# Mutating a nanobody against SarZ

The target was the HTH-type transcriptional regulator SarZ from Dehalobacter.

Target sequence: MEDCIYKSSPYRSPGSRIAVLYRMDRDFFAKKLKEYCLGTSEMAVLLQLSYYRELSQDQISTNIVMDKTTLSKIVKKLLHKGHIYMVRDTQDNRVHLLGLTQKGQEMIPVLKDATAEWVSIISKGFEPEEITLFCNILDRMIVSVEAYEADQVNN

Starting nanobody, numbered sequentially: EVQLQESGGGLVQAGGSLRLSCAASGRYVSRLVMGWFRQAPGKEREFVAEIQPSGSSTYYADSVKGRFTISRDNAKNTVYLQMNSLKPEDTAVYYCAARYKRWGFVPYWGQGTQVTVSS

Computed backbone of the complex, before any changes:
Amino acid sequence: MEDCIYKSSPYRSPGSRIAVLYRMDRDFFAKKLKEYCLGTSEMAVLLQLSYYRELSQDQISTNIVMDKTTLSKIVKKLLHKGHIYMVRDTQDNRVHLLGLTQKGQEMIPVLKDATAEWVSIISKGFEPEEITLFCNILDRMIVSVEAYEADQVNN
Amino acid sequence: EVQLQESGGGLVQAGGSLRLSCAASGRYVSRLVMGWFRQAPGKEREFVAEIQPSGSSTYYADSVKGRFTISRDNAKNTVYLQMNSLKPEDTAVYYCAARYKRWGFVPYWGQGTQVTVSS
Repeated sequence: MEDCIYKSSPYRSPGSRIAVLYRMDRDFFAKKLKEYCLGTSEMAVLLQLSYYRELSQDQISTNIVMDKTTLSKIVKKLLHKGHIYMVRDTQDNRVHLLGLTQKGQEMIPVLKDATAEWVSIISKGFEPEEITLFCNILDRMIVSVEAYEADQVNN
Repeated sequence: EVQLQESGGGLVQAGGSLRLSCAASGRYVSRLVMGWFRQAPGKEREFVAEIQPSGSSTYYADSVKGRFTISRDNAKNTVYLQMNSLKPEDTAVYYCAARYKRWGFVPYWGQGTQVTVSS
């Protein structure tokens, strides 16, 4: 009885706070990207390609939390808008690689500037050490969920 | 907190070889995807290579394929970059970088080690 009644409340959990910040984050970037006709999922794909230059869709799906059906739709949009290109992998003709066009490369500073602005907003009034600790705690929470999920598969 | 420490940089003649090391310390470091980025003066930081936690899968930038080899020693939580057939255009500060699998960003960076390839 004690554990069920007294130890948790959804309004005191980090999950509710994370959900609120996530929605605010999405709203902020949606507004910032509106004049470029880009969505936040498109932003995520473009940033992946800025890190790695060329990736397959499987690699992008693995590197970020995005299912393959959603990713395929995003890739089609980015190809149509001319932000990315698609080529065959020279070592495996069955695989296509995605990379940034010049138009896509020119978006990267815009995306990075928007990210820096968001970081400035949410970090206001905190010491650098507080932000570092907070990020470390979030990282550990994500790793704990990944460990739990791995254990579920092995059972 | 994850911390990364690079070593092994230096001056080498074109055509020569150099081996970089990066030791990881902290919580859950055995689960890290580890790799290398580099930054030449006046240029953006660019991807070089990465290796999955198991060591079974590696990925290289086209500019270094066939010349650079990434490997890891999980007992020491250390990743290595063997750089062969070095060219002057490989001159850069090389940064060790790490993330957990399925993370869409790279949160952990070393301080960098200078590699200079002379003609």

All structures, and all judgments of whether binding rose, fell or held, came from computation rather than measurement.

## CDR1 and CDR3 along the C-terminal helix

In trial 1, K101P and R102D made the predicted interaction much weaker than that of the starting design, the first incumbent. The binder's Lys101 and Arg102 had only grazed target Thr62 and Glu146, and the variant had no reliable pose. Removing positive charges and adding a carboxylate near that glutamate may have caused repulsion.

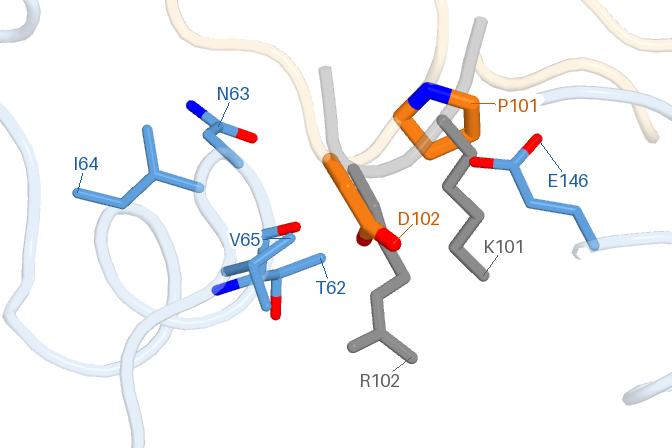
R102D and K101P, overlaid on the earlier pose near target Thr62 and Glu146, with old side chains gray, new ones orange and target residues blue. Only one of the repeated predictions is pictured each time, with dashes for its possible hydrogen bonds; some don't hold up in repeat predictions, and the text doesn't count them.

Upon R31Y, L32Y and K101L in trial 2, the complex was predicted to form far less readily. Binder Arg31 had made a salt bridge to target Glu146, which tyrosine cannot reproduce, while binder Leu32 had no steady partner. Without a credible model of the variant, the cause remained uncertain.

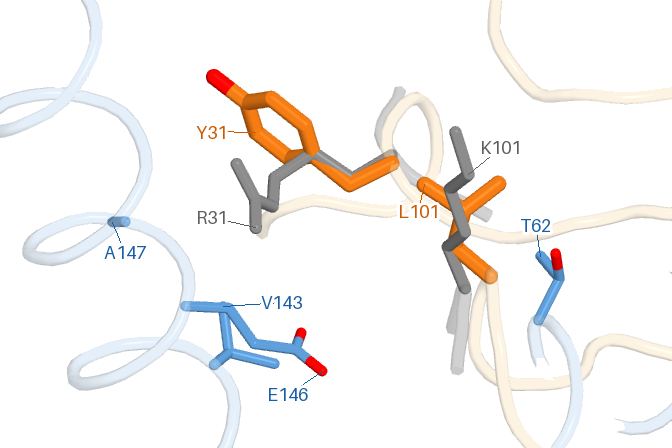
R31Y and K101L, overlaid on the earlier pose near target Val143, Glu146 and Ala147.

The binder of trial 3, with R27Y, Y100F and G104R, was expected to underperform the incumbent badly. Binder Arg27 had sat near the like charge of target Arg140, and binder Tyr100 against target Val143. The backbone of binder Gly104 had hydrogen-bonded to target Gln48 and Asn63, where an arginine might not fit. No dependable pose emerged to test that inference.

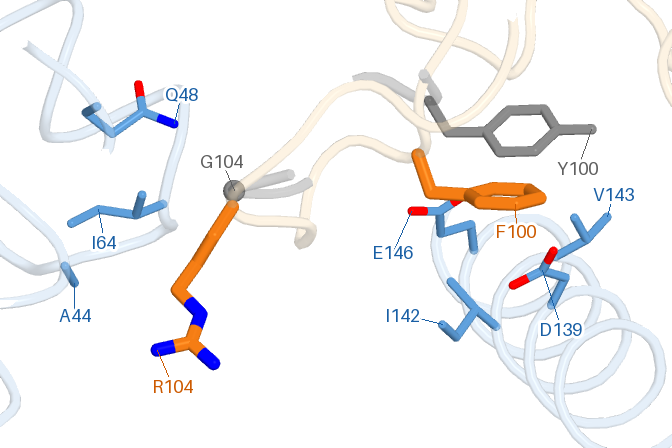
G104R and Y100F near target Gln48, Ile142 and Val143.

In trial 4, Y100P, K101L and V106F strengthened the predicted interaction. Binder Pro100 reached target Ile142 as well as Val143, and binder Leu101 lay against target Glu146, bonding to it through the backbone. Where valine had packed on target Tyr51, binder Phe106 also engaged Tyr52 and added a backbone hydrogen bond to Tyr51. Better nonpolar fit plausibly outweighed the hydrogen bonds lost to target Asn63 and Asp139, though no mutation could be credited alone. This variant became the incumbent.

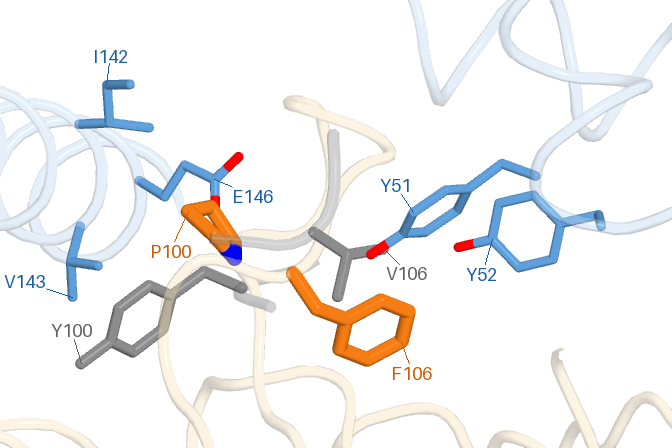
Y100P and V106F with target Tyr51, Tyr52, Ile142 and Val143.

## The acidic patch and neighboring contacts

Upon Y59I and R102T in trial 5, the modelled complex formed less readily. In the incumbent, binder Arg102 made salt bridges to target Glu146 and Glu149. Threonine still hydrogen-bonded to Glu146 but offered no charge, a likely cost. Binder Ile59 packed on target Gln59 as tyrosine had, while binder Gly104 lost its bond to target Gln48.

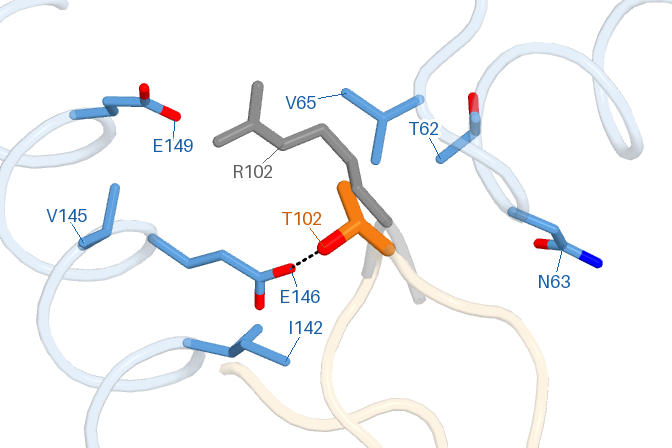
R102T with target Val65, Glu146 and Glu149.

With R31K and P100V, the binder of trial 6 fell short of the incumbent in predicted binding. Binder Arg31 had touched target Ala147 and paired with Asp151, whereas lysine rested on target Val143 without that salt bridge. Binder Val100 exchanged target Val143 for Asp139, and binder Arg102 lost its ion pair with target Glu146. Conserving the charge at binder position 31 had not conserved its contacts.

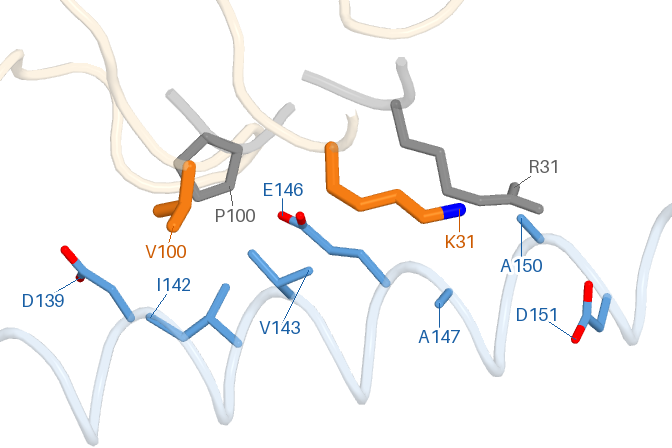
P100V and R31K near target Asp139, Val143 and Asp151.

In trial 7, P100D, L101R and R102L greatly weakened the predicted interaction, and the variant could not be placed reliably. Aspartate would have brought charge to the nonpolar target pair Ile142 and Val143. Leucine could not pair with the target's glutamates, and moving arginine one position earlier apparently did not compensate.

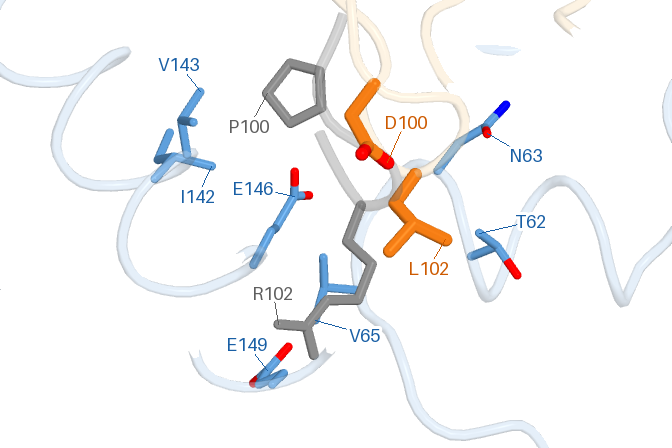
R102L and P100D near target Ile142, Val143, Glu146 and Glu149.

Upon Y59T, R99F and L101R in trial 8, complex formation was computed to be far less favorable, with no trustworthy pose. Binder Arg99 had hydrogen-bonded to target Tyr52 and Asn63, which a phenylalanine side chain cannot do. The other mutations replaced binder residues that had packed on target Gln59 and Glu146, so the loss could have had several sources.

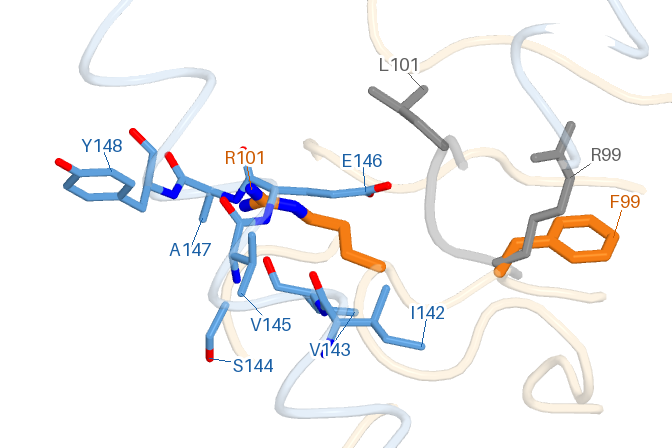
L101R and R99F, overlaid on the earlier pose beside target Ile142 to Tyr148.

The binder of trial 9, carrying R102T, G104L and Y108W, was predicted to trail the incumbent by a wide margin. Its pose was unresolved. Besides giving up the arginine's salt bridges, it enlarged binder Tyr108, which had rested on target Asp139, and binder Gly104, whose backbone had bonded to target Gln48 and Tyr52. Crowding at the glycine was again a possible explanation.

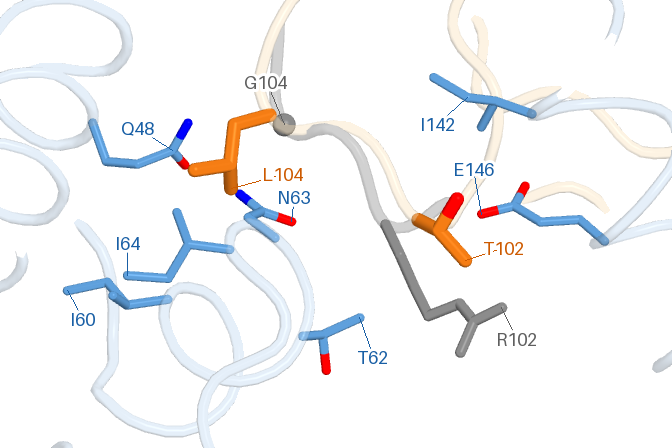
R102T and G104L, overlaid on the earlier pose near target Gln48, Asn63 and Glu146.

## CDR3 near Asp139 and Ile142

In trial 10, W103Y and P107V made the predicted interaction stronger. Binder Trp103 had leaned on target Asp139, whereas the smaller tyrosine met the nonpolar Ile142. Binder Val107 kept proline's contact with target Asp139. Binder Gly104 regained its backbone bond to target Asn63 while losing the one to Tyr52, and binder Leu101 reached target Thr62. The loop may have seated better, and both mutations passed into the new incumbent.

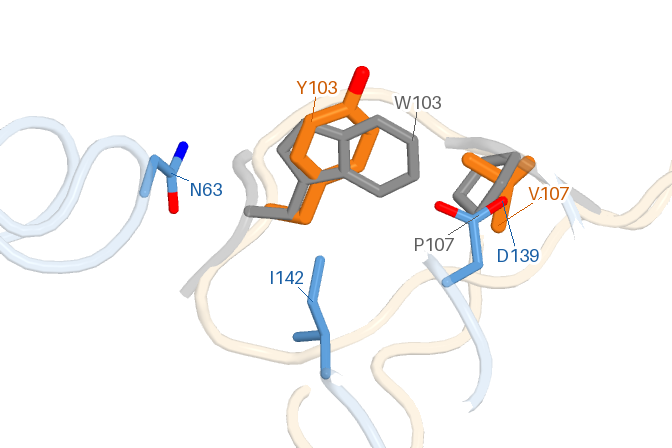
W103Y and P107V with target Asn63, Asp139 and Ile142.

Upon R102H and Y103H in trial 11, the complex was expected to form less readily. Binder His102 gained a hydrogen bond to the backbone of target Thr62 but, being shorter and mostly neutral, made no salt bridges to Glu146 or Glu149. Binder His103 gave up the packing on target Ile142, and binder Tyr59 lost several contacts.

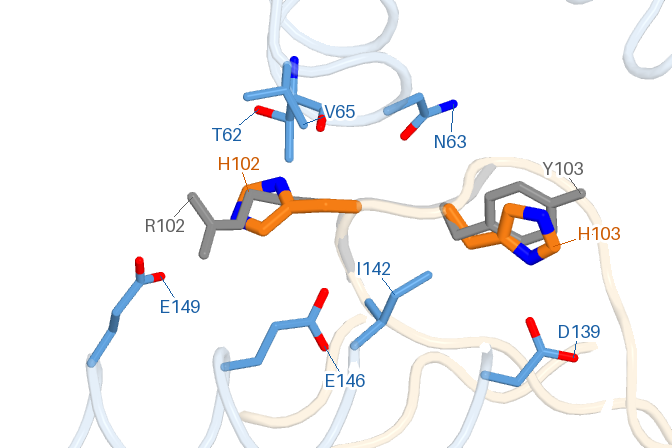
R102H and Y103H near target Thr62, Ile142, Glu146 and Glu149.

With P100K, L101V and R102S, the binder of trial 12 was predicted to bind far more weakly than the incumbent. No convincing pose was found. Lysine probably suited target Ile142 and Val143 poorly, valine shortened the side chain that had reached target Thr62, and serine removed the charge facing the glutamates.

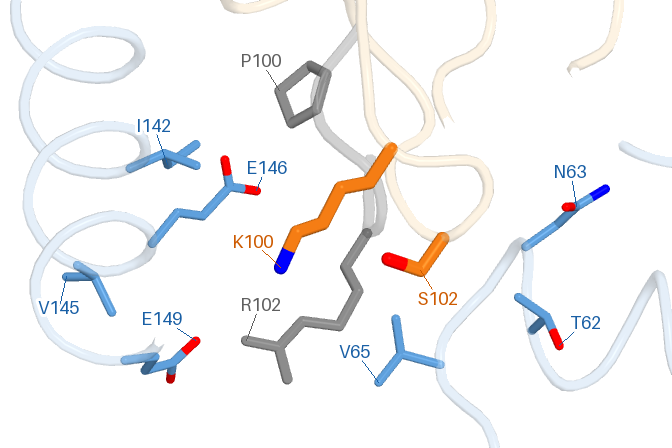
R102S and P100K near target Ile142, Glu146 and Glu149.

## Aromatic positions across the three loops

In trial 13, R31Y and L32Y strengthened the predicted interaction and entered the incumbent. Binder Tyr31 replaced the salt bridge to target Asp151 with a hydrogen bond and covered Ala150 as well as Ala147; small alanines leave room for a ring to lie against a helix. Binder Tyr32 kept leucine's contact with target Val143. Both mutations had fared poorly alongside K101L in trial 2, so their effect apparently depended on the remodelled CDR3. By this stage, binder Arg102 rather than Arg31 supplied the salt bridge to target Glu146.

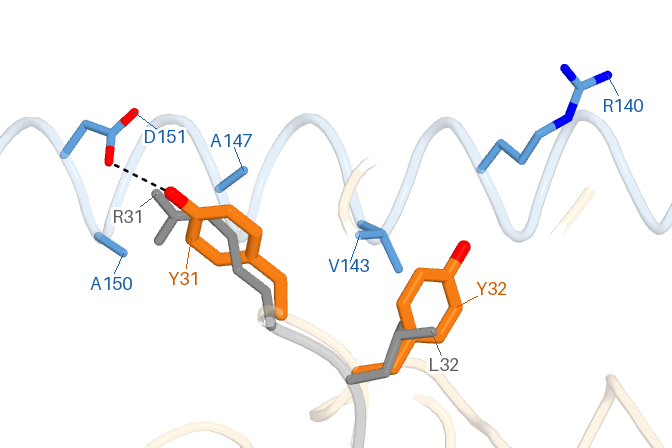
R31Y and L32Y with target Val143, Ala147, Ala150 and Asp151.

Upon R102I, Y103L and F105I in trial 14, the modelled complex formed far less readily. Binder Ile102 preserved the packing on target Val65 and Glu146 but lost the salt bridges. Binder Leu103 made only glancing contacts, as tyrosine now did, and binder Ile105 still met target Tyr51. The lost charge probably contributed, but the contacts did not fully explain so large a drop.

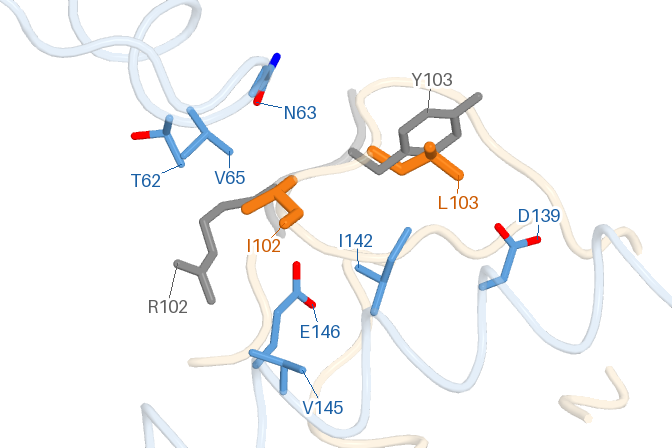
R102I and Y103L near target Val65, Ile142 and Glu146.

The binder of trial 15, with Y59H and L101M, roughly matched the incumbent in predicted binding and did not replace it. Binder His59 added hydrogen bonds to target Gln59 and the Glu54 backbone, along with packing on Leu55, while binder Met101 lost leucine's contact with target Thr62. These changes may have offset each other, or each mattered little.

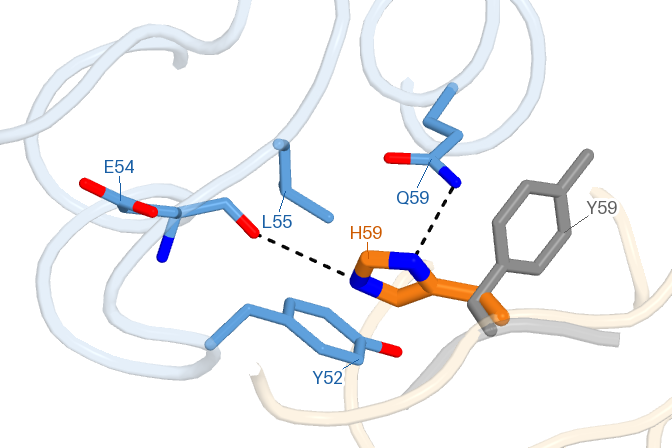
Y59H with target Glu54, Leu55 and Gln59.

## The whole interface

The best design came from trial 13 and carried R31Y, L32Y, Y100P, K101L, W103Y, V106F and P107V. It had a confidently modelled interface and was predicted to bind far better than the start.

Final sequence: EVQLQESGGGLVQAGGSLRLSCAASGRYVSYYVMGWFRQAPGKEREFVAEIQPSGSSTYYADSVKGRFTISRDNAKNTVYLQMNSLKPEDTAVYYCAARPLRYGFFVYWGQGTQVTVSS

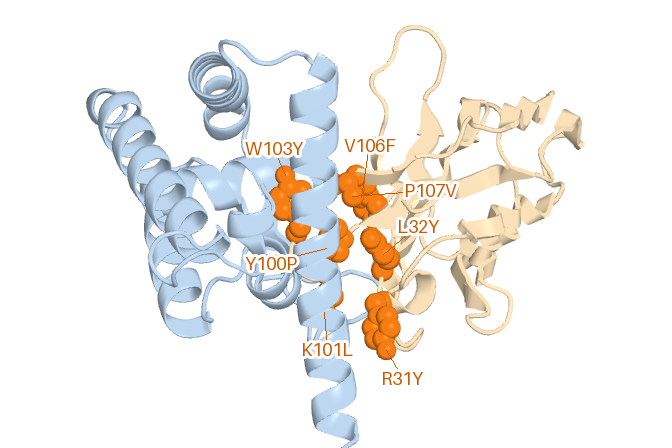
The final complex, with the target pale blue, the binder pale orange and side chains that differ from the start as orange spheres.

The predictions favored uncharged rings against the target's C-terminal helix: binder Pro100 on Ile142 and Val143, and binder Tyr28, Tyr31 and Tyr32 along the face from Val143 to Ala150. Target Tyr51 and Tyr52 suited aromatic partners, supplied by binder Phe37, Phe47, Phe105 and Phe106, with hydrogen bonds to Tyr52 from binder Glu50 and Arg99.

Target Glu146 and Glu149 appeared to call for a long, positive side chain at binder position 102, since every variant lacking that arginine scored worse. Target Gln48 and Asn63 bonded closely to the binder's backbone, arguing for glycine at 104. The predictions discouraged charge at binder position 100, bulk at 104 and loss of hydrogen bonding at 99. Because mutations were always tested in groups, these preferences remained inferences tied to the surrounding sequence.